Designing an antibody Fv against nitrogen regulatory protein P-II

The surface we are looking at is mostly helical. It offers a patch of valines and a phenylalanine, with glutamates close by and a loop at one edge. It belongs to nitrogen regulatory protein P-II from Bacteroidota, and our binder is an antibody Fv. Every structure and effect here comes from computer prediction, with no measurement of binding behind it.

Here is the target: MKLLIVTAIAECRNVVGVVFERRGIRKYSIVPISGVSLEETRQLTDNWFGGPSGVDRFESVMLFCFTEEGIADAVLSELEHFNQEEKPDFPVRGLVLPVERSI

And here is the starting Fv: VH: QVQLQESGPGLVKPSETLSLTCSVSGGYVLFGDLTWIRQPPGKGLEWVGYIDLLGRTNYNPSLKSRITISVAPSKNHFSLELTSMTAADTAVYYCARIRVTRGNAFAYWGQGTLVTVSS VL: DIVMTQSPVSLPVTPGEPASISCNSSQSLLDSKGKNYLDWYLQKPGQSPKLMIYLASNRYFGVPDRFSGSGSGTDFTLKISRVEAEDVGVYYCMQRLQPPYTFGPGTRVDIK

Predicted complex (target, then binder):
Amino acid sequence: MKLLIVTAIAECRNVVGVVFERRGIRKYSIVPISGVSLEETRQLTDNWFGGPSGVDRFESVMLFCFTEEGIADAVLSELEHFNQEEKPDFPVRGLVLPVERSI
Amino acid sequence: QVQLQESGPGLVKPSETLSLTCSVSGGYVLFGDLTWIRQPPGKGLEWVGYIDLLGRTNYNPSLKSRITISVAPSKNHFSLELTSMTAADTAVYYCARIRVTRGNAFAYWGQGTLVTVSS
Amino acid sequence: DIVMTQSPVSLPVTPGEPASISCNSSQSLLDSKGKNYLDWYLQKPGQSPKLMIYLASNRYFGVPDRFSGSGSGTDFTLKISRVEAEDVGVYYCMQRLQPPYTFGPGTRVDIK
């Protein structure tokens, strides 16, 4: 059993949900989070996005579920393809962890 | 690369139903709102309506009861049906999908297909 | 419905010179979060529309930096700092604050 964790900006929440669901994941959790980046990022020559503190802060989400390795790998592969084709300013990130013990 | 392509008949008789399909490649139909836009020859653009990833629809009130937009996720397609066609419906029909990471703007367009309503 | 207007209707230009297109909406396109739901499209002859500017001022991927969008509320402007031959076509503004989404009537940019 694996723990699949995905983080994304809030605008991509439904994309991640769609990928989970089409891969057969029927139960997953969504947690609102705040993304923080201390690196300066330029998207267009004159387009700057900054919060009151001058750091890039974005509403983000974490989605997670318990699933088998094959499904988790398929989800990561599809989300990597999404990043390559749709090129979000903040890529969707995912990781897979082994579950040592559970109740 | 995300690509959209319309298909369907170029000629429709008055009072018949137009049925168009948009195929998506290089991306997935449920990654953004799926939209139809039309352009009568020599005229401007008119938004027809959309279907979102939850299957909720929003249609231009000027066409409201005549429109059905649907999605076939397993085929990566979505469709437009427009009933009771008249000469006023002669137009180039475009499919489009928003790009979520670019402000939900219509970033992906098909090449367009001309539909003529002949009496 | 939000009515969109554009001026001028036709804009003959000389390559290398600036161009400016105005777009007005019948009601504010500014949402509660401070975003202006106004996009600009270019339709070259025989082609589908292409996204140029989104949310009033953001250049879409691949759009040259000679294009800039500005404005807020009901008044918006698209500027081309130095027009090139490839910029010929019809420019449409479009609101997507609320359905039905509506386009301006278009501004035809041609080389004179």

Numbering runs sequentially along each chain. I call binder residues heavy or light, and any residue without that label is the target's. At the outset, heavy CDR-H1 lies over Val15, Val18, Arg22 and Phe82, CDR-H2 reaches Asn14, and CDR-H3 meets Glu86 and the loop after it. This design is the current lead, and each variant is built on and compared with whichever design holds that place.

We begin in CDR-H2 with heavy L54Y, where the leucine has no steady contact with the target. The variant is predicted to bind better and becomes the current lead. The tyrosine only brushes Arg13 and Asn14. Its longer reach may help, though such faint contact explains little.

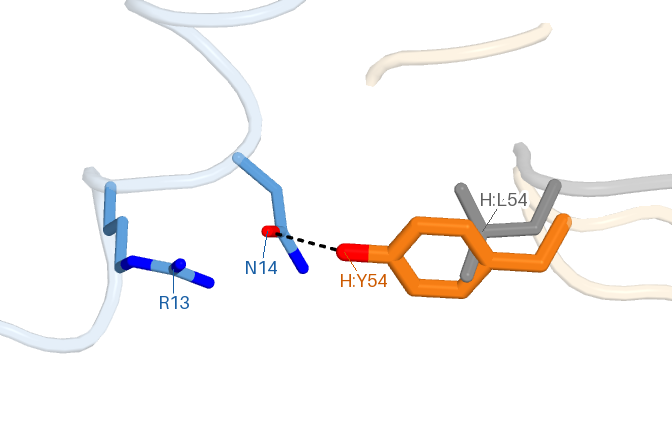
Heavy L54Y beside target Arg13 and Asn14, with the old side chain gray, the new one orange and target residues blue. These views use one predicted model apiece and draw its polar contacts as dashes; the description keeps to bonds found in a majority of the models.

Next comes heavy Y28D + R99S. Heavy Tyr28, in CDR-H1, rests on Val18 and Arg22, while heavy Arg99, in CDR-H3, lies against Glu86 and hydrogen bonds to its backbone. Predicted binding is about the same, so we keep the current lead. The aspartate forms a salt bridge with Arg22 and the serine hydrogen bonds to Glu86, but heavy Arg102 loses its salt bridge to Asp89. Gains and losses may simply cancel.

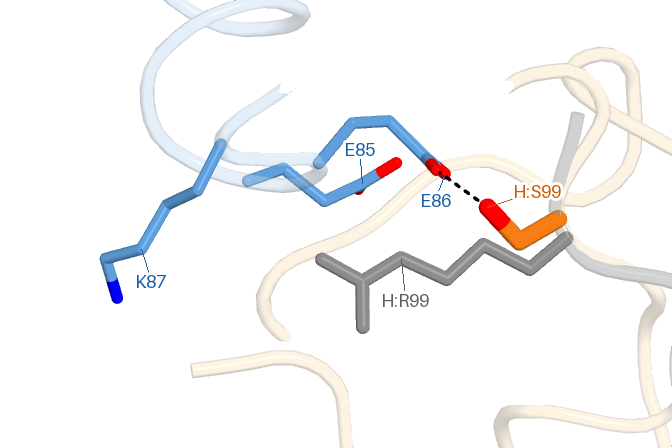
Heavy R99S with target Glu85, Glu86 and Lys87.

Now take heavy Y28Q alone, again replacing the ring that lies on Val18 and Arg22. This is predicted to impair binding. The glutamine merely grazes Glu85, the pose shifts, and heavy Phe31 leaves Val18 and Val19. In this arrangement, the tyrosine seems to help seat CDR-H1 on the valines.

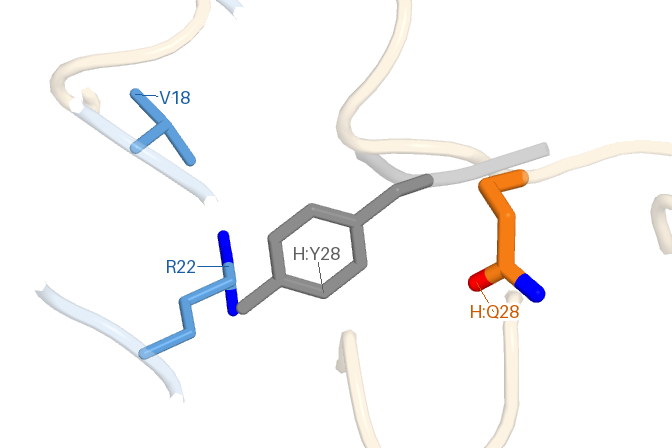
Heavy Y28Q with target Val18 and Arg22.

In heavy F31H + R99S, we replace the CDR-H1 phenylalanine that sits among Val15, Val18, Val19 and Phe82, along with the arginine on Glu86. The result is a predicted gain, and both swaps go into the current lead. The binder settles into a different pose. Heavy His31 hydrogen bonds to Glu78 and Glu85 while packing against them and Phe82, and heavy Ser99 hydrogen bonds to Glu86. A ring that can donate hydrogen bonds plausibly suits this mixed acidic and aromatic site, but the swaps arrive together, so neither gets the credit alone.

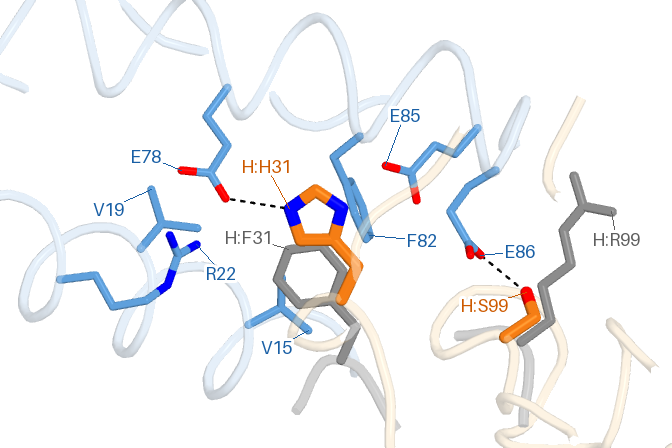
Heavy F31H + R99S with target Val15, Val19, Arg22, Glu78, Phe82, Glu85 and Glu86.

Heavy Tyr54 now hydrogen bonds to Asn14 and leans on Asn14 and Val18. What does heavy Y54W do? It leaves predicted binding essentially unchanged, and the tyrosine stays. Tryptophan keeps the packing without the hydrogen bond, which suggests that covering this helix matters more than the hydroxyl.

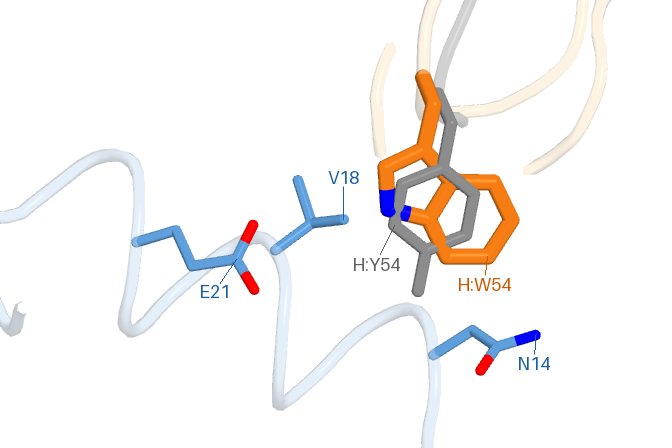
Heavy Y54W with target Asn14, Val18 and Glu21.

Heavy H31V puts a small branched side chain in place of the histidine that meets Glu78, Phe82 and Glu85. The predicted loss is large, and no reliable complex emerges. We have no new contacts to inspect, but valine is shorter and cannot hydrogen bond to the glutamates through its side chain, which is a likely cause.

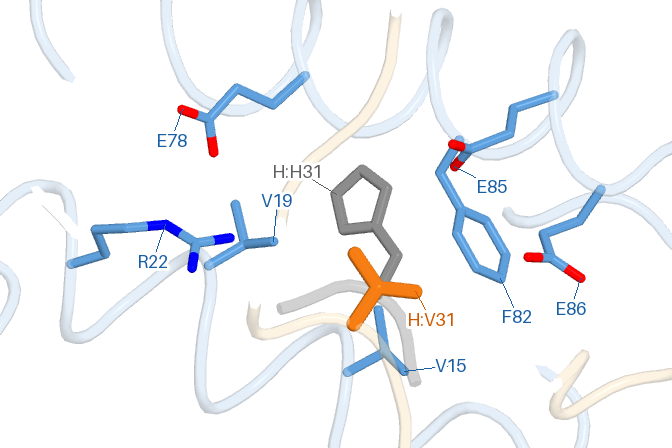
Heavy H31V with target Val15, Val19, Arg22, Glu78, Phe82, Glu85 and Glu86.

At the base of CDR-H3, heavy Arg97 forms salt bridges with Glu85 and Glu86, and heavy R97E reverses its charge. This variant is predicted to bind far worse, with its placement on the target uncertain. Presumably attraction to the acidic pair has turned into repulsion.

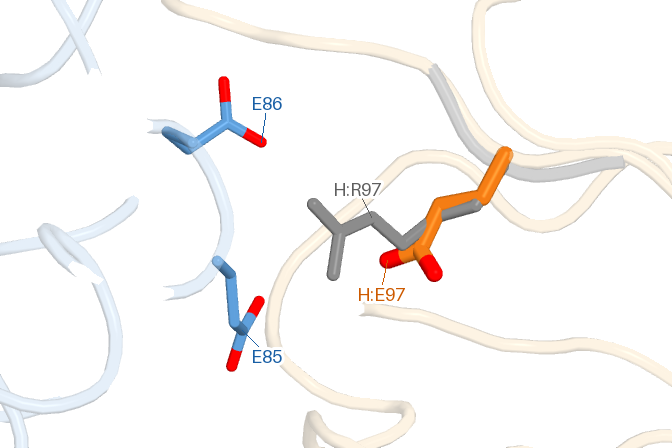
Heavy R97E, laid onto the earlier design's pose, with target Glu85 and Glu86.

Heavy G26P changes a CDR-H1 glycine that only skims Glu85. The prediction hardly moves, and the current lead stands. Proline makes no lasting contact, so this position appears to contribute little and to tolerate a stiffer backbone.

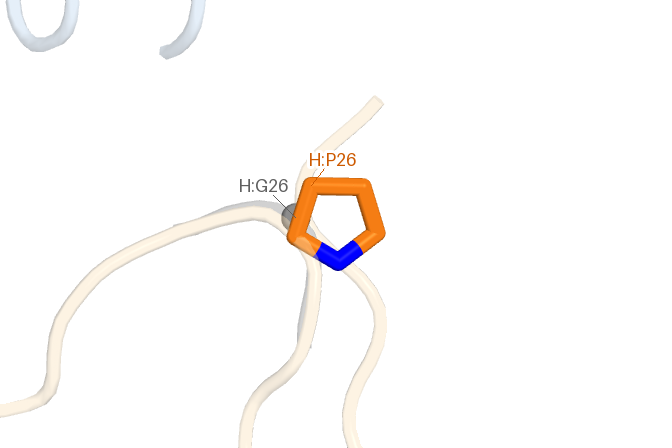
Heavy G26P, with no target residue close enough to be drawn.

With heavy H31I + R97Y, we change both the histidine at Glu78, Phe82 and Glu85 and the arginine paired with Glu85 and Glu86. Together they are predicted to impair binding severely, and the pose cannot be trusted. Isoleucine has no polar group and tyrosine has no positive charge, so the glutamates probably lose their partners. We cannot divide the effect between the swaps.

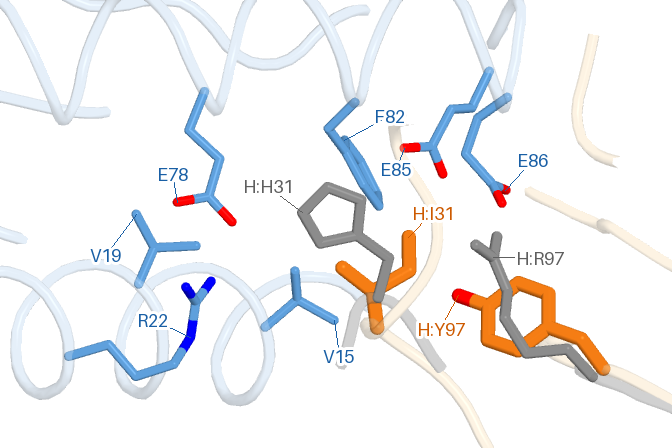
Heavy H31I + R97Y, laid onto the earlier design's pose, with target Val15, Val19, Arg22, Glu78, Phe82, Glu85 and Glu86.

Let us turn to heavy L53F + V100Q. The CDR-H2 leucine lies on Asn14, Val15 and Val18, and the CDR-H3 valine on Val15 and Phe82. We get a large predicted loss and no dependable structure. The ring may crowd the helix, the glutamine may bring a polar group into a greasy spot, or both.

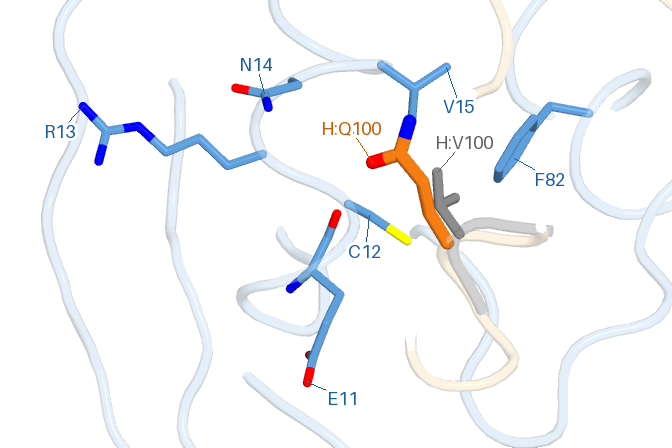
Heavy V100Q with target Glu11, Cys12, Arg13, Asn14, Val15 and Phe82.

Heavy G27V adds a side chain to another CDR-H1 glycine in slight contact with Glu85. It is predicted to bind much worse. The valine does pack against Glu85, but heavy Val2 and heavy His31 lose their packing there, and heavy Tyr28 comes off Arg22. My inference is that the loop needs glycine's small size or flexibility to position its neighbors.

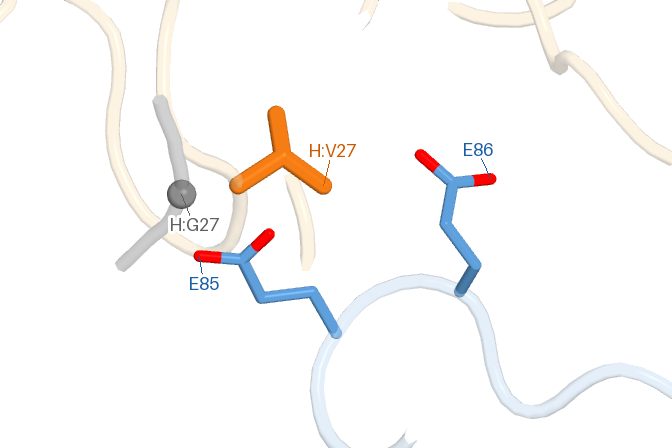
Heavy G27V with target Glu85 and Glu86.

Heavy L53F + Y54W enlarges adjacent CDR-H2 residues, the leucine on Asn14, Val15 and Val18 and the tyrosine on Asn14 and Val18. Here the predicted loss is steep. Both new rings keep those neighbors, although the hydrogen bond to Asn14 goes. Over in CDR-H3, heavy Thr101 loses its packing on Ile9 and Glu86 and its backbone hydrogen bond to Glu86. Since heavy Y54W alone was neutral, suspicion falls on the phenylalanine, by itself or beside tryptophan. Its bulk may disturb how the rest of the binder sits.

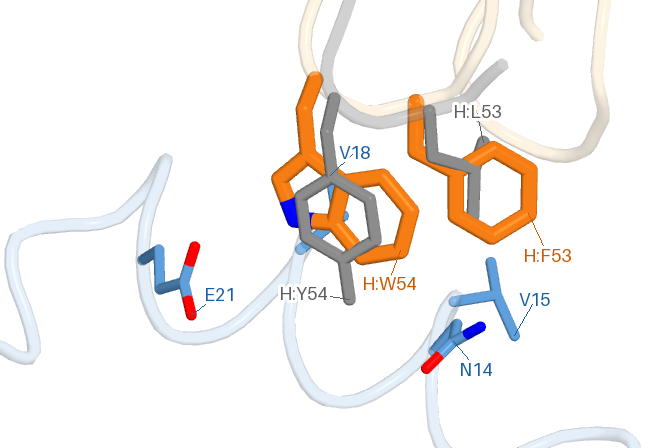
Heavy L53F + Y54W with target Asn14, Val15, Val18 and Glu21.

We revisit the glycine that skims Glu85 with heavy G26N. No real change in binding is predicted, and we keep the glycine. Asparagine makes the same glancing contact, which fits the proline result in suggesting a permissive position.

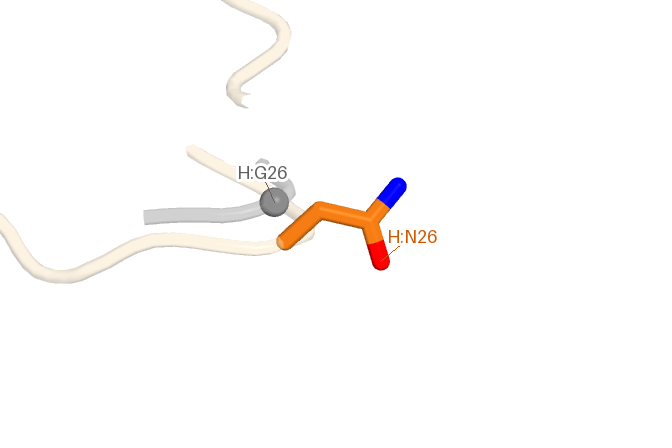
Heavy G26N, with no target residue close enough to be drawn.

Heavy H31W offers a larger ring where histidine packs on Phe82 and hydrogen bonds to Glu78 and Glu85. The swap is predicted to impair binding, though less than valine did. Tryptophan spreads across Val15, Glu78, His81, Phe82 and Glu85 and still hydrogen bonds to Glu78. However, its position no longer hydrogen bonds to Glu85, and heavy Arg97 and the heavy Tyr28 backbone lose their bonds to that residue too. The broader contact apparently cannot repay the disruption around Glu85.

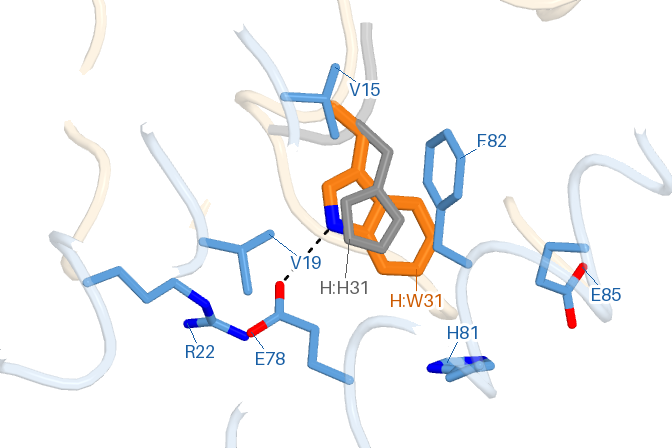
Heavy H31W with target Val15, Val19, Arg22, Glu78, His81, Phe82 and Glu85.

Consider heavy G27Y + R102F. The glycine lightly touches Glu85, and the arginine, in CDR-H3, hydrogen bonds to the backbone of Lys87. The pair is predicted to bind far worse and yields no convincing pose. Replacing this glycine was already costly with valine, and phenylalanine cannot supply the arginine's hydrogen bond, so either swap could be responsible.

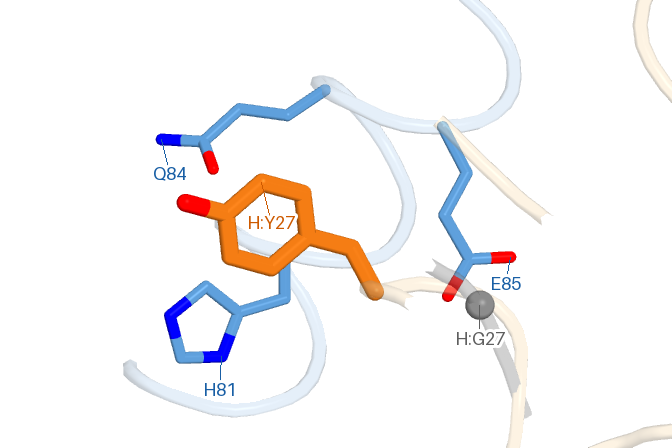
Heavy G27Y, laid onto the earlier design's pose, with target His81, Gln84 and Glu85.

Heavy I98H alters a CDR-H3 isoleucine that only just reaches Glu86. It is predicted to improve binding, and we carry it into the current lead. The histidine's own contact is equally faint. Elsewhere, heavy Arg102 gains a hydrogen bond to the Glu86 backbone, and heavy Leu53 leaves Val18. A small adjustment of the loop is possible, but the contacts give no clear explanation.

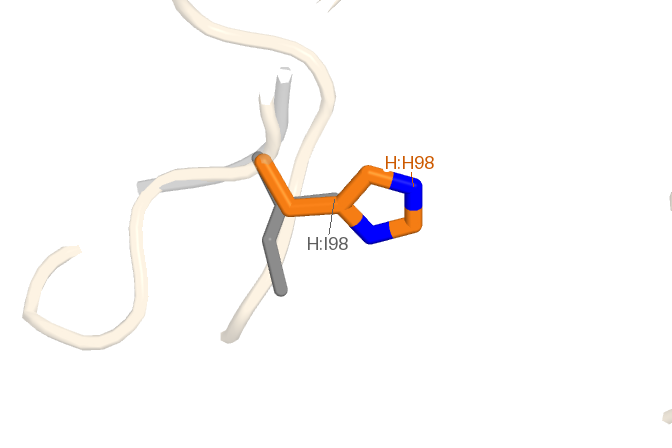
Heavy I98H, with no target residue close enough to be drawn.

Next door, heavy R97I puts a hydrophobic side chain in place of the arginine that pairs with Glu85 and Glu86. A heavy predicted loss follows, and the binder finds no well-defined position. Isoleucine brings no negative charge, so the earlier result with glutamate probably reflects more than repulsion. The salt bridges themselves seem to be needed.

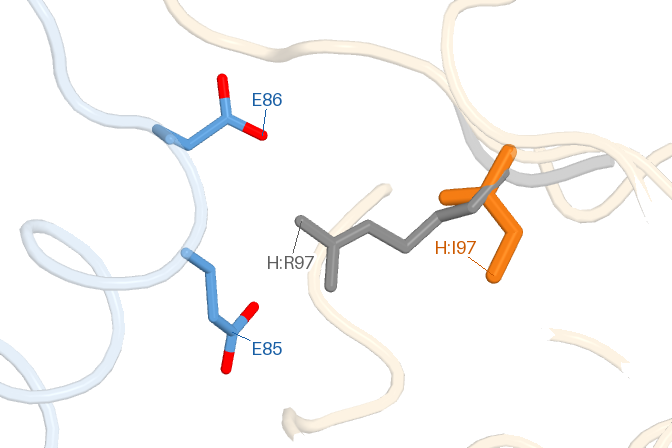
Heavy R97I, laid onto the earlier design's pose, with target Glu85 and Glu86.

We now try heavy Y28Q in the present setting, where the tyrosine rests on Arg22 and its backbone hydrogen bonds to Glu85. This time predicted binding stays about level, and the current lead is unchanged. Glutamine packs on Glu78 and keeps the backbone bond, while heavy Leu30 gains contact with Val18 and heavy Thr101 loses its backbone bond to Glu86. The ring probably matters less now that it no longer covers Val18. The cost of a swap can depend on the pose around it.

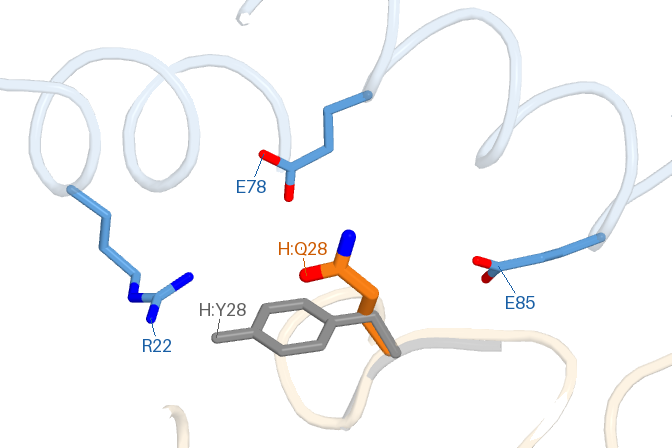
Heavy Y28Q with target Arg22, Glu78 and Glu85.

The best design overall therefore carries heavy F31H + L54Y + I98H + R99S. It is predicted to bind far better than the starting Fv, and its interface is modelled with confidence.

Here is its sequence: VH: QVQLQESGPGLVKPSETLSLTCSVSGGYVLHGDLTWIRQPPGKGLEWVGYIDLYGRTNYNPSLKSRITISVAPSKNHFSLELTSMTAADTAVYYCARHSVTRGNAFAYWGQGTLVTVSS VL: DIVMTQSPVSLPVTPGEPASISCNSSQSLLDSKGKNYLDWYLQKPGQSPKLMIYLASNRYFGVPDRFSGSGSGTDFTLKISRVEAEDVGVYYCMQRLQPPYTFGPGTRVDIK

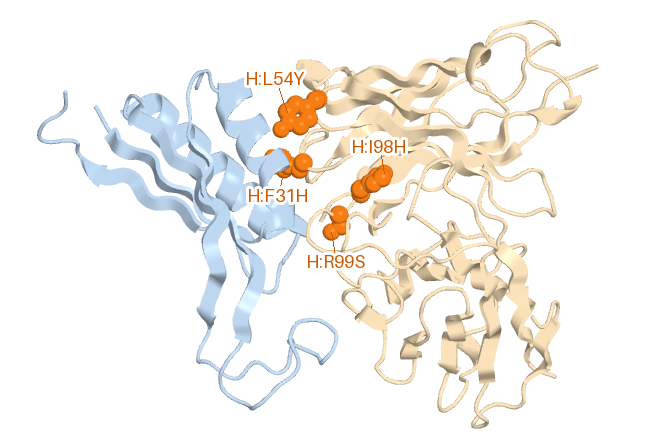
The whole final complex, with the target pale blue, the binder pale orange and the side chains that differ from the start as orange spheres.

So what does this target want? Above all, the predictions favor partners for its acidic helix. That means arginine at heavy 97 for Glu85 and Glu86, and histidine at heavy 31, a compact ring that bonds to Glu78 and Glu85 while resting on Phe82. Heavy Ser99, Thr101, Arg102 and Tyr108 add hydrogen bonds from Glu85 through Lys87. Histidine is also favored at heavy 98, for unclear reasons. The light chain contributes only light Phe61, against Lys87.

On the other helix, the predictions favor an aromatic ring at heavy 54 over Asn14 and Val18. They also support keeping modest hydrophobic side chains beside Val15, namely heavy Leu53 and heavy Val100, though neither was changed alone. Heavy 26 tolerates change, and heavy 28 accepts glutamine in the final pose. What the predictions warn against is removing the positive charge at heavy 97, putting an aliphatic or oversized residue at heavy 31, adding bulk at heavy 53, or replacing the glycine at heavy 27.